A tryptophan on one of the target's helices is the most distinctive residue of this site, surrounded by acidic side chains, arginines and short loops. The target is a DUF7344 domain-containing protein from Halomarina, and the binder is a nanobody.

Target sequence: MSSQIAASSVFAESSTPSSELVGRVLSDARRRALLRVLDGRTHVLELDRVAELVVAEELDGDWSRFDEERFDCVLVSLYREHLPLLDEAGFVDLDRTENGVFVHPDADLLDRVL

Starting nanobody: QVQLQESGGGLVQAGGSLRLSCAASGGISSIESMAWFRQAPGKAREFAAGINVGDGSTDYEDSVKGRFTISRDNAKNTMYLQMNSLKPEDTAVYYCAALAKGRNPSGRRLQYDIYWGKGTQVTVSS

Backbone model:
Amino acid sequence: MSSQIAASSVFAESSTPSSELVGRVLSDARRRALLRVLDGRTHVLELDRVAELVVAEELDGDWSRFDEERFDCVLVSLYREHLPLLDEAGFVDLDRTENGVFVHPDADLLDRVL
Amino acid sequence: QVQLQESGGGLVQAGGSLRLSCAASGGISSIESMAWFRQAPGKAREFAAGINVGDGSTDYEDSVKGRFTISRDNAKNTMYLQMNSLKPEDTAVYYCAALAKGRNPSGRRLQYDIYWGKGTQVTVSS
């Protein structure tokens, strides 16, 4: 294989999630909001900031959908369920450090799906 | 970036009135709605009143209906909360919030964000 074809084949085979995994990522409304939040971002975000942006997306102009319990529930669900799935699929690198939890979006993969 | 500054808090006797103000600056054309939240000691922050910037429609949490009135001066980009017939149960830190919808970093999508003021203390004595 040429180096360009080999690199393209390896990238497609090793870094492209299966259609089943992408379907699973897209099956949940919060994960879809999370993907919209991450779209176009090339730098790291803190988990709390990601949660705030997801809450803002979920409000959709309706303040009755917000309270601090909802923010906490969103934050926990992102940490325990949604970001790990996006990490498994390659949409993010989820980095758990002493100084916080950080989300590194893969802008190229997000662009292909969105 | 949207910045919010509250004023008008203080100490008042039960049955009294206060008027809170929230001045918005920075990115103000992106603001779609504004709200007052409050946080009583030992409690979660809760919605009190909201106003849509475009059509002026309002919404109130049940415990404040008829006593609180939210309004906005579009020319000054300032939201107000007129609080009448105050009760000791209204004692809380009152926070201004704004929901803004602007271009995401790529410029291809609209994205919401919530901005918060630092809060102003309201204390209602019996």

Every structure and binding effect here is inferred by computation, and none has been observed experimentally. Numbering runs sequentially along each chain, without an antibody scheme. Changes are always made in the nanobody, and each design is compared with its parent, the best design so far.

## Design 1

Q: Gain, loss or no change from serine 33 to threonine with aspartate 113 to tyrosine?

A: A large predicted loss, with no reliable binding pose. In the parent, CDR1's Ser33 hydrogen-bonds to target Trp63, while CDR3's Asp113 forms a salt bridge with target Arg49. Threonine adds a branch and tyrosine removes the charge, so either could be responsible.

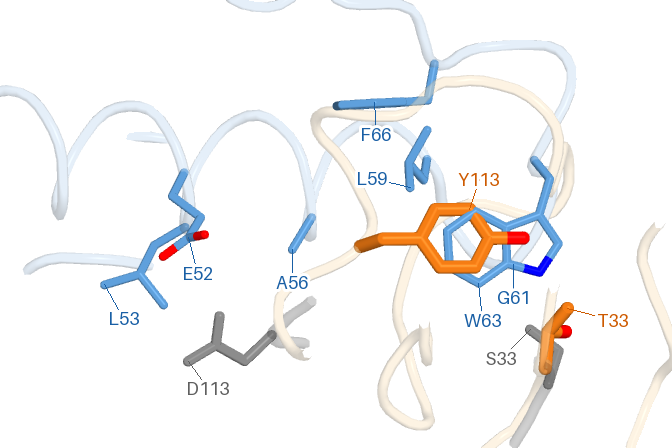
Serine 33 to threonine and aspartate 113 to tyrosine, laid onto the parent's pose near target Glu52, Leu53 and Trp63, with old side chains gray, new ones orange and target residues blue. Throughout, dashed lines are the polar contacts of just the one model drawn; only those that persist from model to model count as bonds in the text.

## Design 2

Q: Is leucine 110 to glutamate harmful or helpful?

A: Neither, the prediction suggests. This CDR3 leucine has no lasting target contact, and glutamate only grazes target Glu57, so the side chain probably matters little. The parent stays.

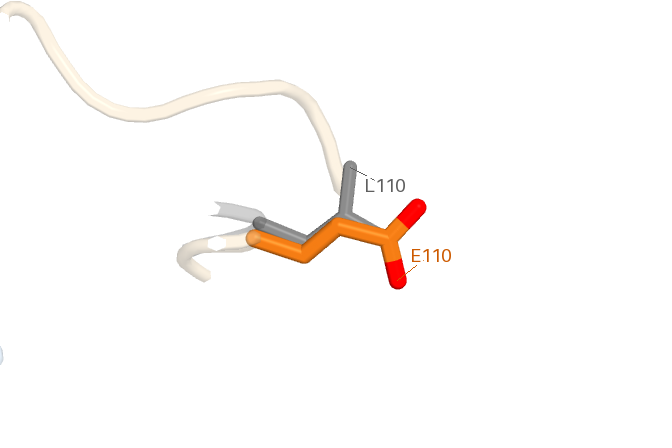
Leucine 110 to glutamate, with no target residue close enough to draw.

## Design 3

Q: Would the methionine 34 to phenylalanine variant bind the target better or worse than the parent?

A: Neither; it is predicted to be about the same. Both side chains at this CDR1 position only brush target Trp63, so the ring adds nothing evident. Methionine stays.

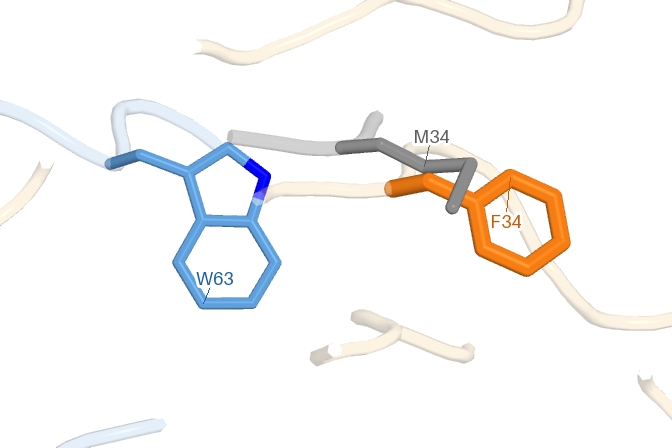
Methionine 34 to phenylalanine, beside target Trp63.

## Design 4

Q: Can I order methionine 34 to glycine with isoleucine 114 to tryptophan without worrying about losing binding?

A: No, predicted binding falls sharply, and the model finds no dependable pose. CDR3's Ile114 nestles against target Ala56, Leu59, Trp63 and Phe66, where tryptophan may be too large. Glycine at 34 could also destabilize the nanobody, and the two effects cannot be separated.

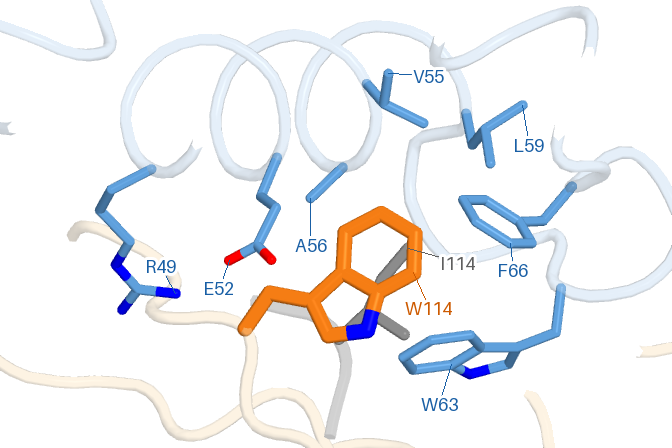
Isoleucine 114 to tryptophan, among target Ala56, Leu59, Trp63 and Phe66.

## Design 5

Q: Gain, loss or no change from alanine 35 to serine with tyrosine 112 to glutamate?

A: A predicted loss. In CDR1, serine lies against target Trp63 as alanine does. In CDR3, Glu112 keeps tyrosine's contacts with target Ala56 and Glu57 but brings negative charge close to target Asp60. Repulsion is plausible, although a polar serine against the tryptophan could contribute too.

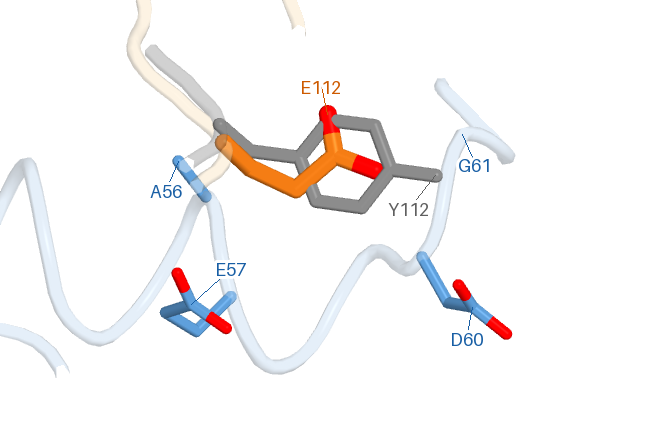
Tyrosine 112 to glutamate, near target Ala56, Glu57 and Asp60.

## Design 6

Q: Is serine 33 to glycine harmful or helpful?

A: Harmful, by the prediction. The hydrogen bond to target Trp63 disappears, and the nanobody's framework residues Phe37 and Phe47 lose their packing on that ring. New CDR3 contacts with target Asp39 do not compensate. Serine apparently helps seat the tryptophan.

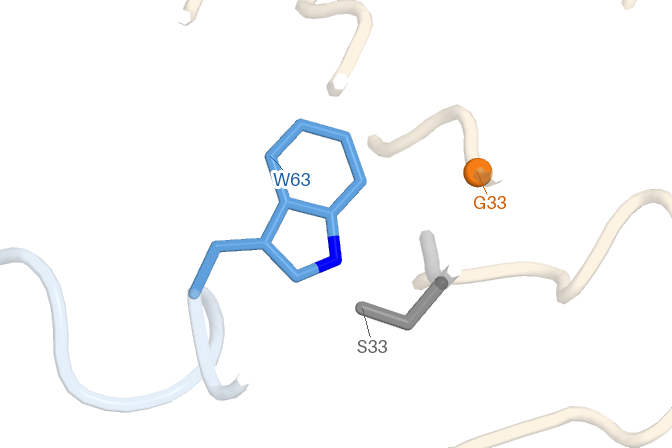
Serine 33 to glycine, beside target Trp63.

## Design 7

Q: Would the arginine 109 to histidine variant bind the target better or worse than the parent?

A: Better, as modelled. This CDR3 arginine forms a salt bridge with target Asp39 and a hydrogen bond to the backbone of target Leu114. Histidine instead hydrogen-bonds to Asp39, rests against target Arg36 and bonds to its backbone. The nanobody's Ser106 and Leu110 gain hydrogen bonds too. A shorter, largely neutral side chain may settle more easily beside the target's arginine. This design becomes the parent.

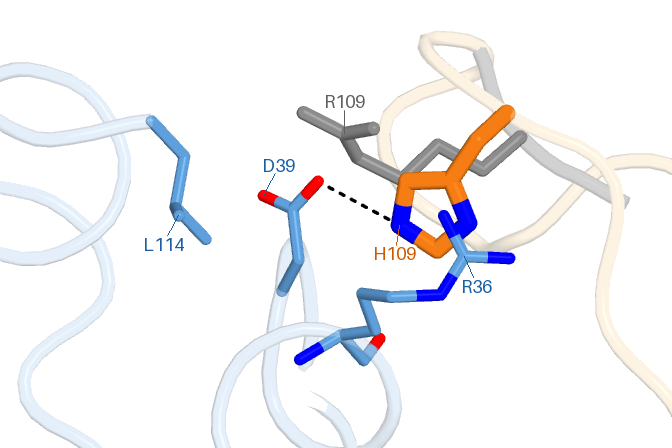
Arginine 109 to histidine, with target Arg36, Asp39 and Leu114.

## Design 8

Q: Can I order alanine 97 to tyrosine without worrying about losing binding?

A: No, binding is expected to drop. Ala97, at the base of CDR3, touches target Trp63. Tyrosine does too, but the nanobody's Ala35 and Phe37 lose their hold on that ring. The added bulk probably nudges the tryptophan from its pocket.

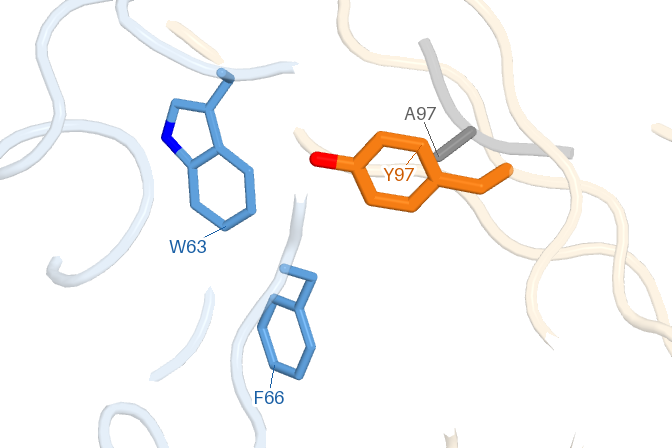
Alanine 97 to tyrosine, near target Trp63 and Phe66.

## Design 9

Q: Gain, loss or no change from leucine 110 to tyrosine?

A: No appreciable change is predicted. The parent's Leu110 reaches target Arg36 through a backbone hydrogen bond, while tyrosine makes no persistent contact. As with glutamate, the side chain seems unimportant, and leucine stays.

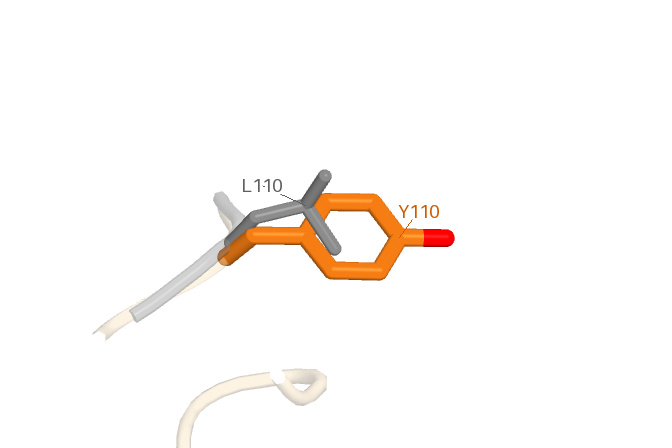
Leucine 110 to tyrosine, with no target residue near enough to show.

## Design 10

Q: Is serine 33 to tyrosine harmful or helpful?

A: Very harmful in the prediction, leaving no credible pose. Tyrosine also has a hydroxyl, but carries it at the far end of a rigid ring. It probably cannot reproduce serine's hydrogen bond to target Trp63 and may crowd the site.

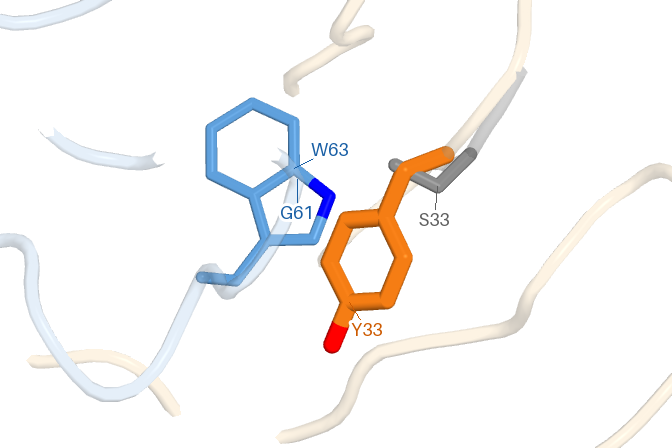
Serine 33 to tyrosine, laid onto the parent's pose beside target Gly61 and Trp63.

## Design 11

Q: Would the variant with serine 33 to asparagine and tyrosine 112 to histidine bind the target better or worse than the parent?

A: Neither; predicted binding is about level. Asn33 trades the hydrogen bond with target Trp63 for one with the backbone of target Gly61. His112 packs against target Ala56 and Glu57 and keeps the backbone bond to Glu57. A compact polar residue and a ring seem acceptable substitutes together, but the parent stays.

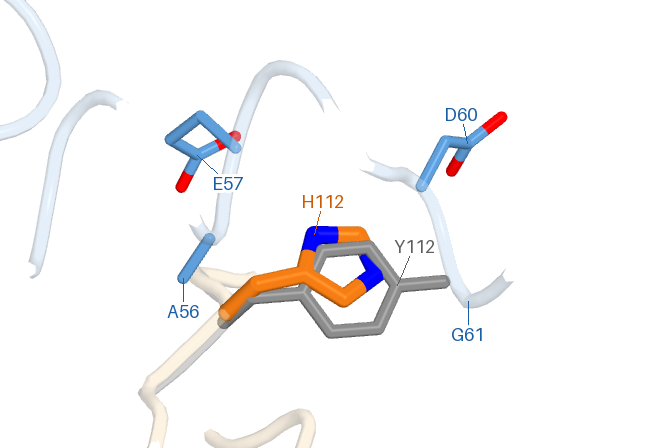
Tyrosine 112 to histidine, near target Ala56, Glu57, Asp60 and Gly61.

## Design 12

Q: Can I order serine 106 to leucine without worrying about losing binding?

A: Yes, binding is predicted to improve. This CDR3 serine hydrogen-bonds to target Asp39, whereas leucine lies against target Gly40, whose lack of a side chain leaves backbone available for packing. The loop's contacts shift: the nanobody's Pro105 leaves the target and Asn104 loses its bond to Asp39, while Arg108 gains hydrogen bonds to Asp39 and the backbone of target Asp111. The gain may come from this whole rearrangement. Leu106 joins His109 in the new parent.

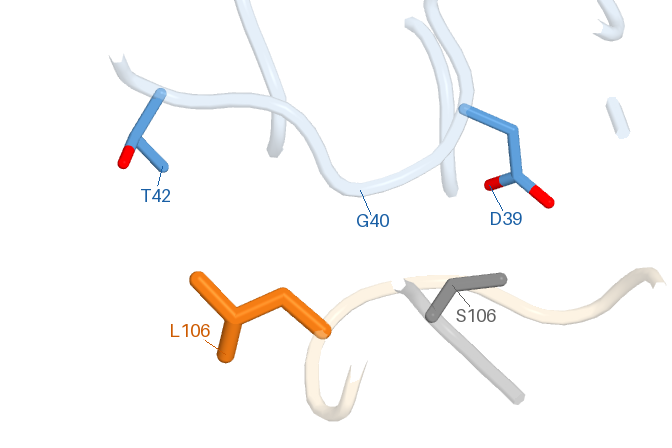
Serine 106 to leucine, with target Asp39, Gly40 and Thr42.

## Design 13

Q: Gain, loss or no change from arginine 108 to phenylalanine?

A: Essentially no change is predicted. CDR3's Arg108 gives up its salt bridge and hydrogen bond with target Asp111, but phenylalanine leans on that residue and preserves the backbone bond to target Asp39. The charge appears replaceable, although arginine is retained.

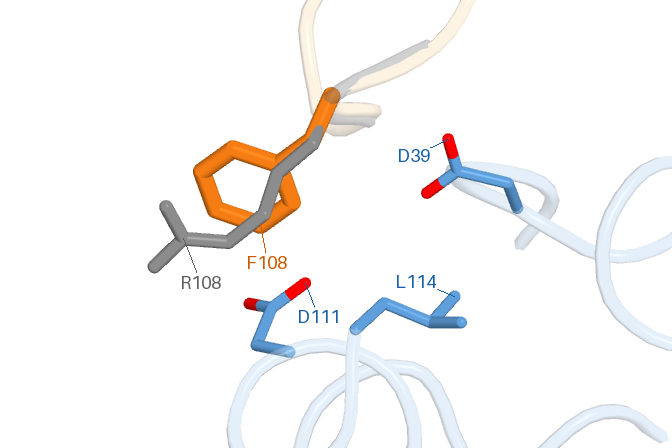
Arginine 108 to phenylalanine, near target Asp39, Asp111 and Leu114.

## Design 14

Q: Is serine 33 to arginine with asparagine 104 to aspartate harmful or helpful?

A: Harmful, according to the model. Arg33 contacts target Gly61 instead of Trp63. In CDR3, Asp104 still touches target Gly40 but now also meets Asp39, another acid. The nanobody's His109, which in this parent has a backbone bond to target Asp39 and packs on target Leu114, loses both. Bulk at 33 or charge at 104 could be the cause.

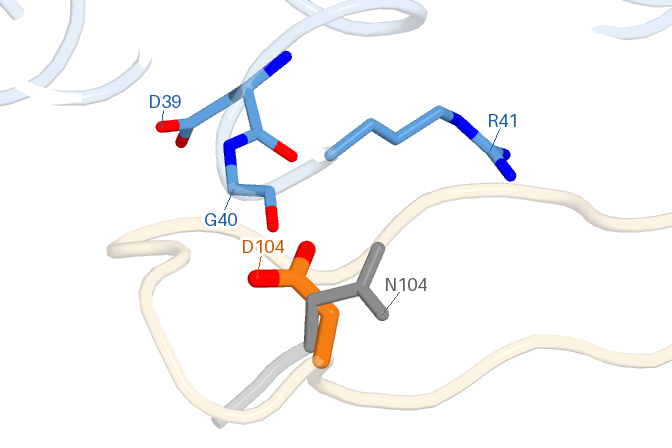
Asparagine 104 to aspartate, beside target Asp39, Gly40 and Arg41.

## Design 15

Q: Would the tyrosine 112 to arginine variant bind the target better or worse than the parent?

A: Worse in the prediction, despite a new salt bridge with target Asp60. In this parent, tyrosine spreads across target Ala56, Glu57, Asp60 and Gly61 and hydrogen-bonds to Asp60. Arginine loses the packing on Glu57 and Gly61. Both charged replacements occur in designs predicted to be weaker and histidine does not, which suggests that a ring's fit matters more than charge pairing.

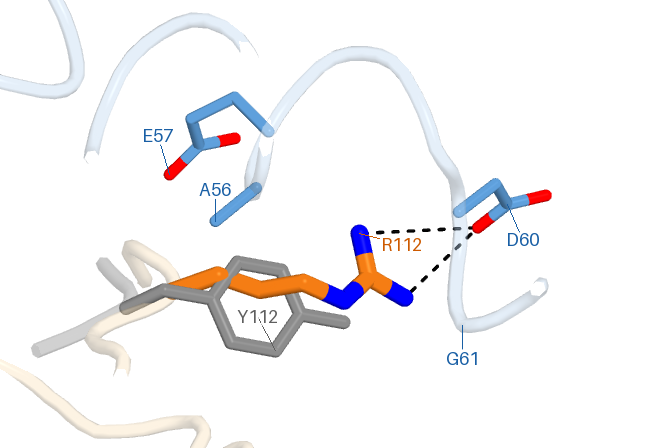
Tyrosine 112 to arginine, with target Ala56, Glu57, Asp60 and Gly61.

## Design 16

Q: Can I order histidine 109 to leucine with isoleucine 114 to leucine without worrying about losing binding?

A: Yes, binding is expected to improve. Leu109 keeps histidine's backbone bond to target Asp39 and its contact with target Leu114, and adds packing on Arg36 and Asp39. The nanobody's Leu110 regains its backbone bond to Arg36. At nanobody position 114, leucine keeps the contacts with target Arg49, Glu52 and Trp63 but drops Leu53 and Phe66. Broader packing at 109 is a plausible explanation, though neither change is tested alone. Both enter the parent.

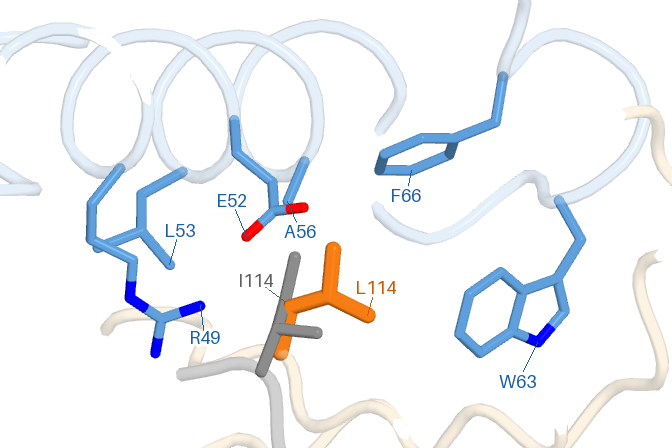
Isoleucine 114 to leucine, among target Arg49, Glu52, Leu53, Trp63 and Phe66.

## Design 17

Q: Gain, loss or no change from leucine 99 to phenylalanine?

A: A large predicted loss, with no trustworthy pose. CDR3's Leu99 fits against target Gly61 and Trp63. Phenylalanine is also hydrophobic, so its larger, flatter shape is the likely problem.

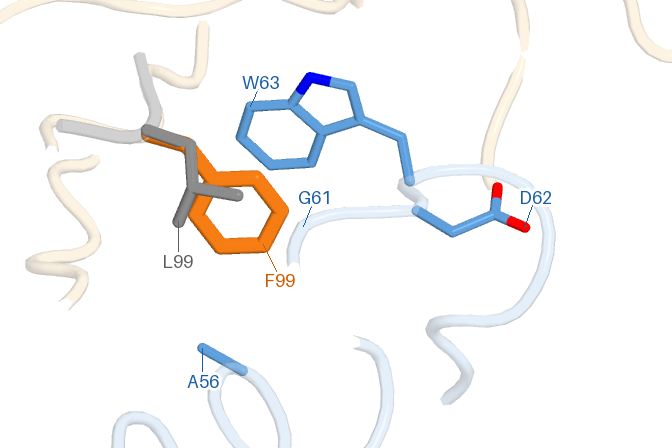
Leucine 99 to phenylalanine, near target Gly61, Asp62 and Trp63.

## Design 18

Q: Is alanine 97 to phenylalanine harmful or helpful?

A: Very harmful, the model suggests. Phenylalanine touches target Trp63, but the nanobody's Ser33, Ala35 and Phe47 all lose contact with it, and new bonds to target Asp39 do not make up for that. Tyrosine also disturbs this pocket, pointing to ring bulk as the problem. The contacts do not explain why phenylalanine fares worse.

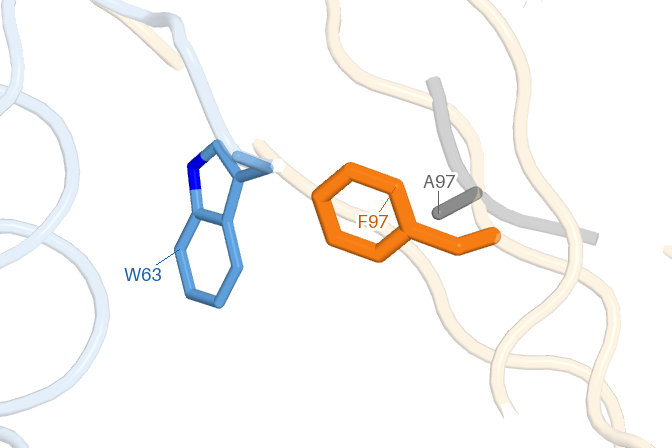
Alanine 97 to phenylalanine, beside target Trp63.

## What the target wants

The best overall is design 16, which carries serine 106 to leucine, arginine 109 to leucine and isoleucine 114 to leucine. It is predicted to bind far better than the starting nanobody, with a confidently modelled interface.

Final nanobody: QVQLQESGGGLVQAGGSLRLSCAASGGISSIESMAWFRQAPGKAREFAAGINVGDGSTDYEDSVKGRFTISRDNAKNTMYLQMNSLKPEDTAVYYCAALAKGRNPLGRLLQYDLYWGKGTQVTVSS

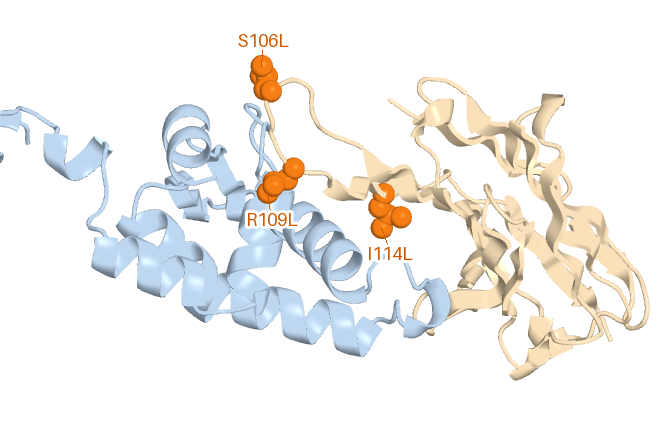
The final complex, with the target pale blue, the nanobody pale orange and side chains that differ from the start as orange spheres.

The predictions favor a snug pocket for target Trp63, lined by the nanobody's Ala35, Phe37, Phe47, Ala97, Leu99 and Leu114. They prefer a small residue at 97, aliphatic ones at 99 and 114, and a compact hydrogen-bonding side chain such as serine at 33.

Along target Arg36, Asp39 and Gly40, they favor leucines at nanobody positions 106 and 109, with backbone hydrogen bonds holding CDR3 in place. Position 112 appears to suit a ring lying across target Ala56 to Gly61. Nanobody Asp113 pairs with target Arg41 and Arg49, though its contribution is never isolated. Positions 108 and 110 tolerate the replacements tried.

The predictions argue against aromatic bulk at 33, 97 and 99, glycine at 33 and arginine at 112. Acids at 104 or 112 and tryptophan at 114 are also suspect, but appear only in paired changes. Overall, they favor close packing around an undisturbed Trp63 over added salt bridges.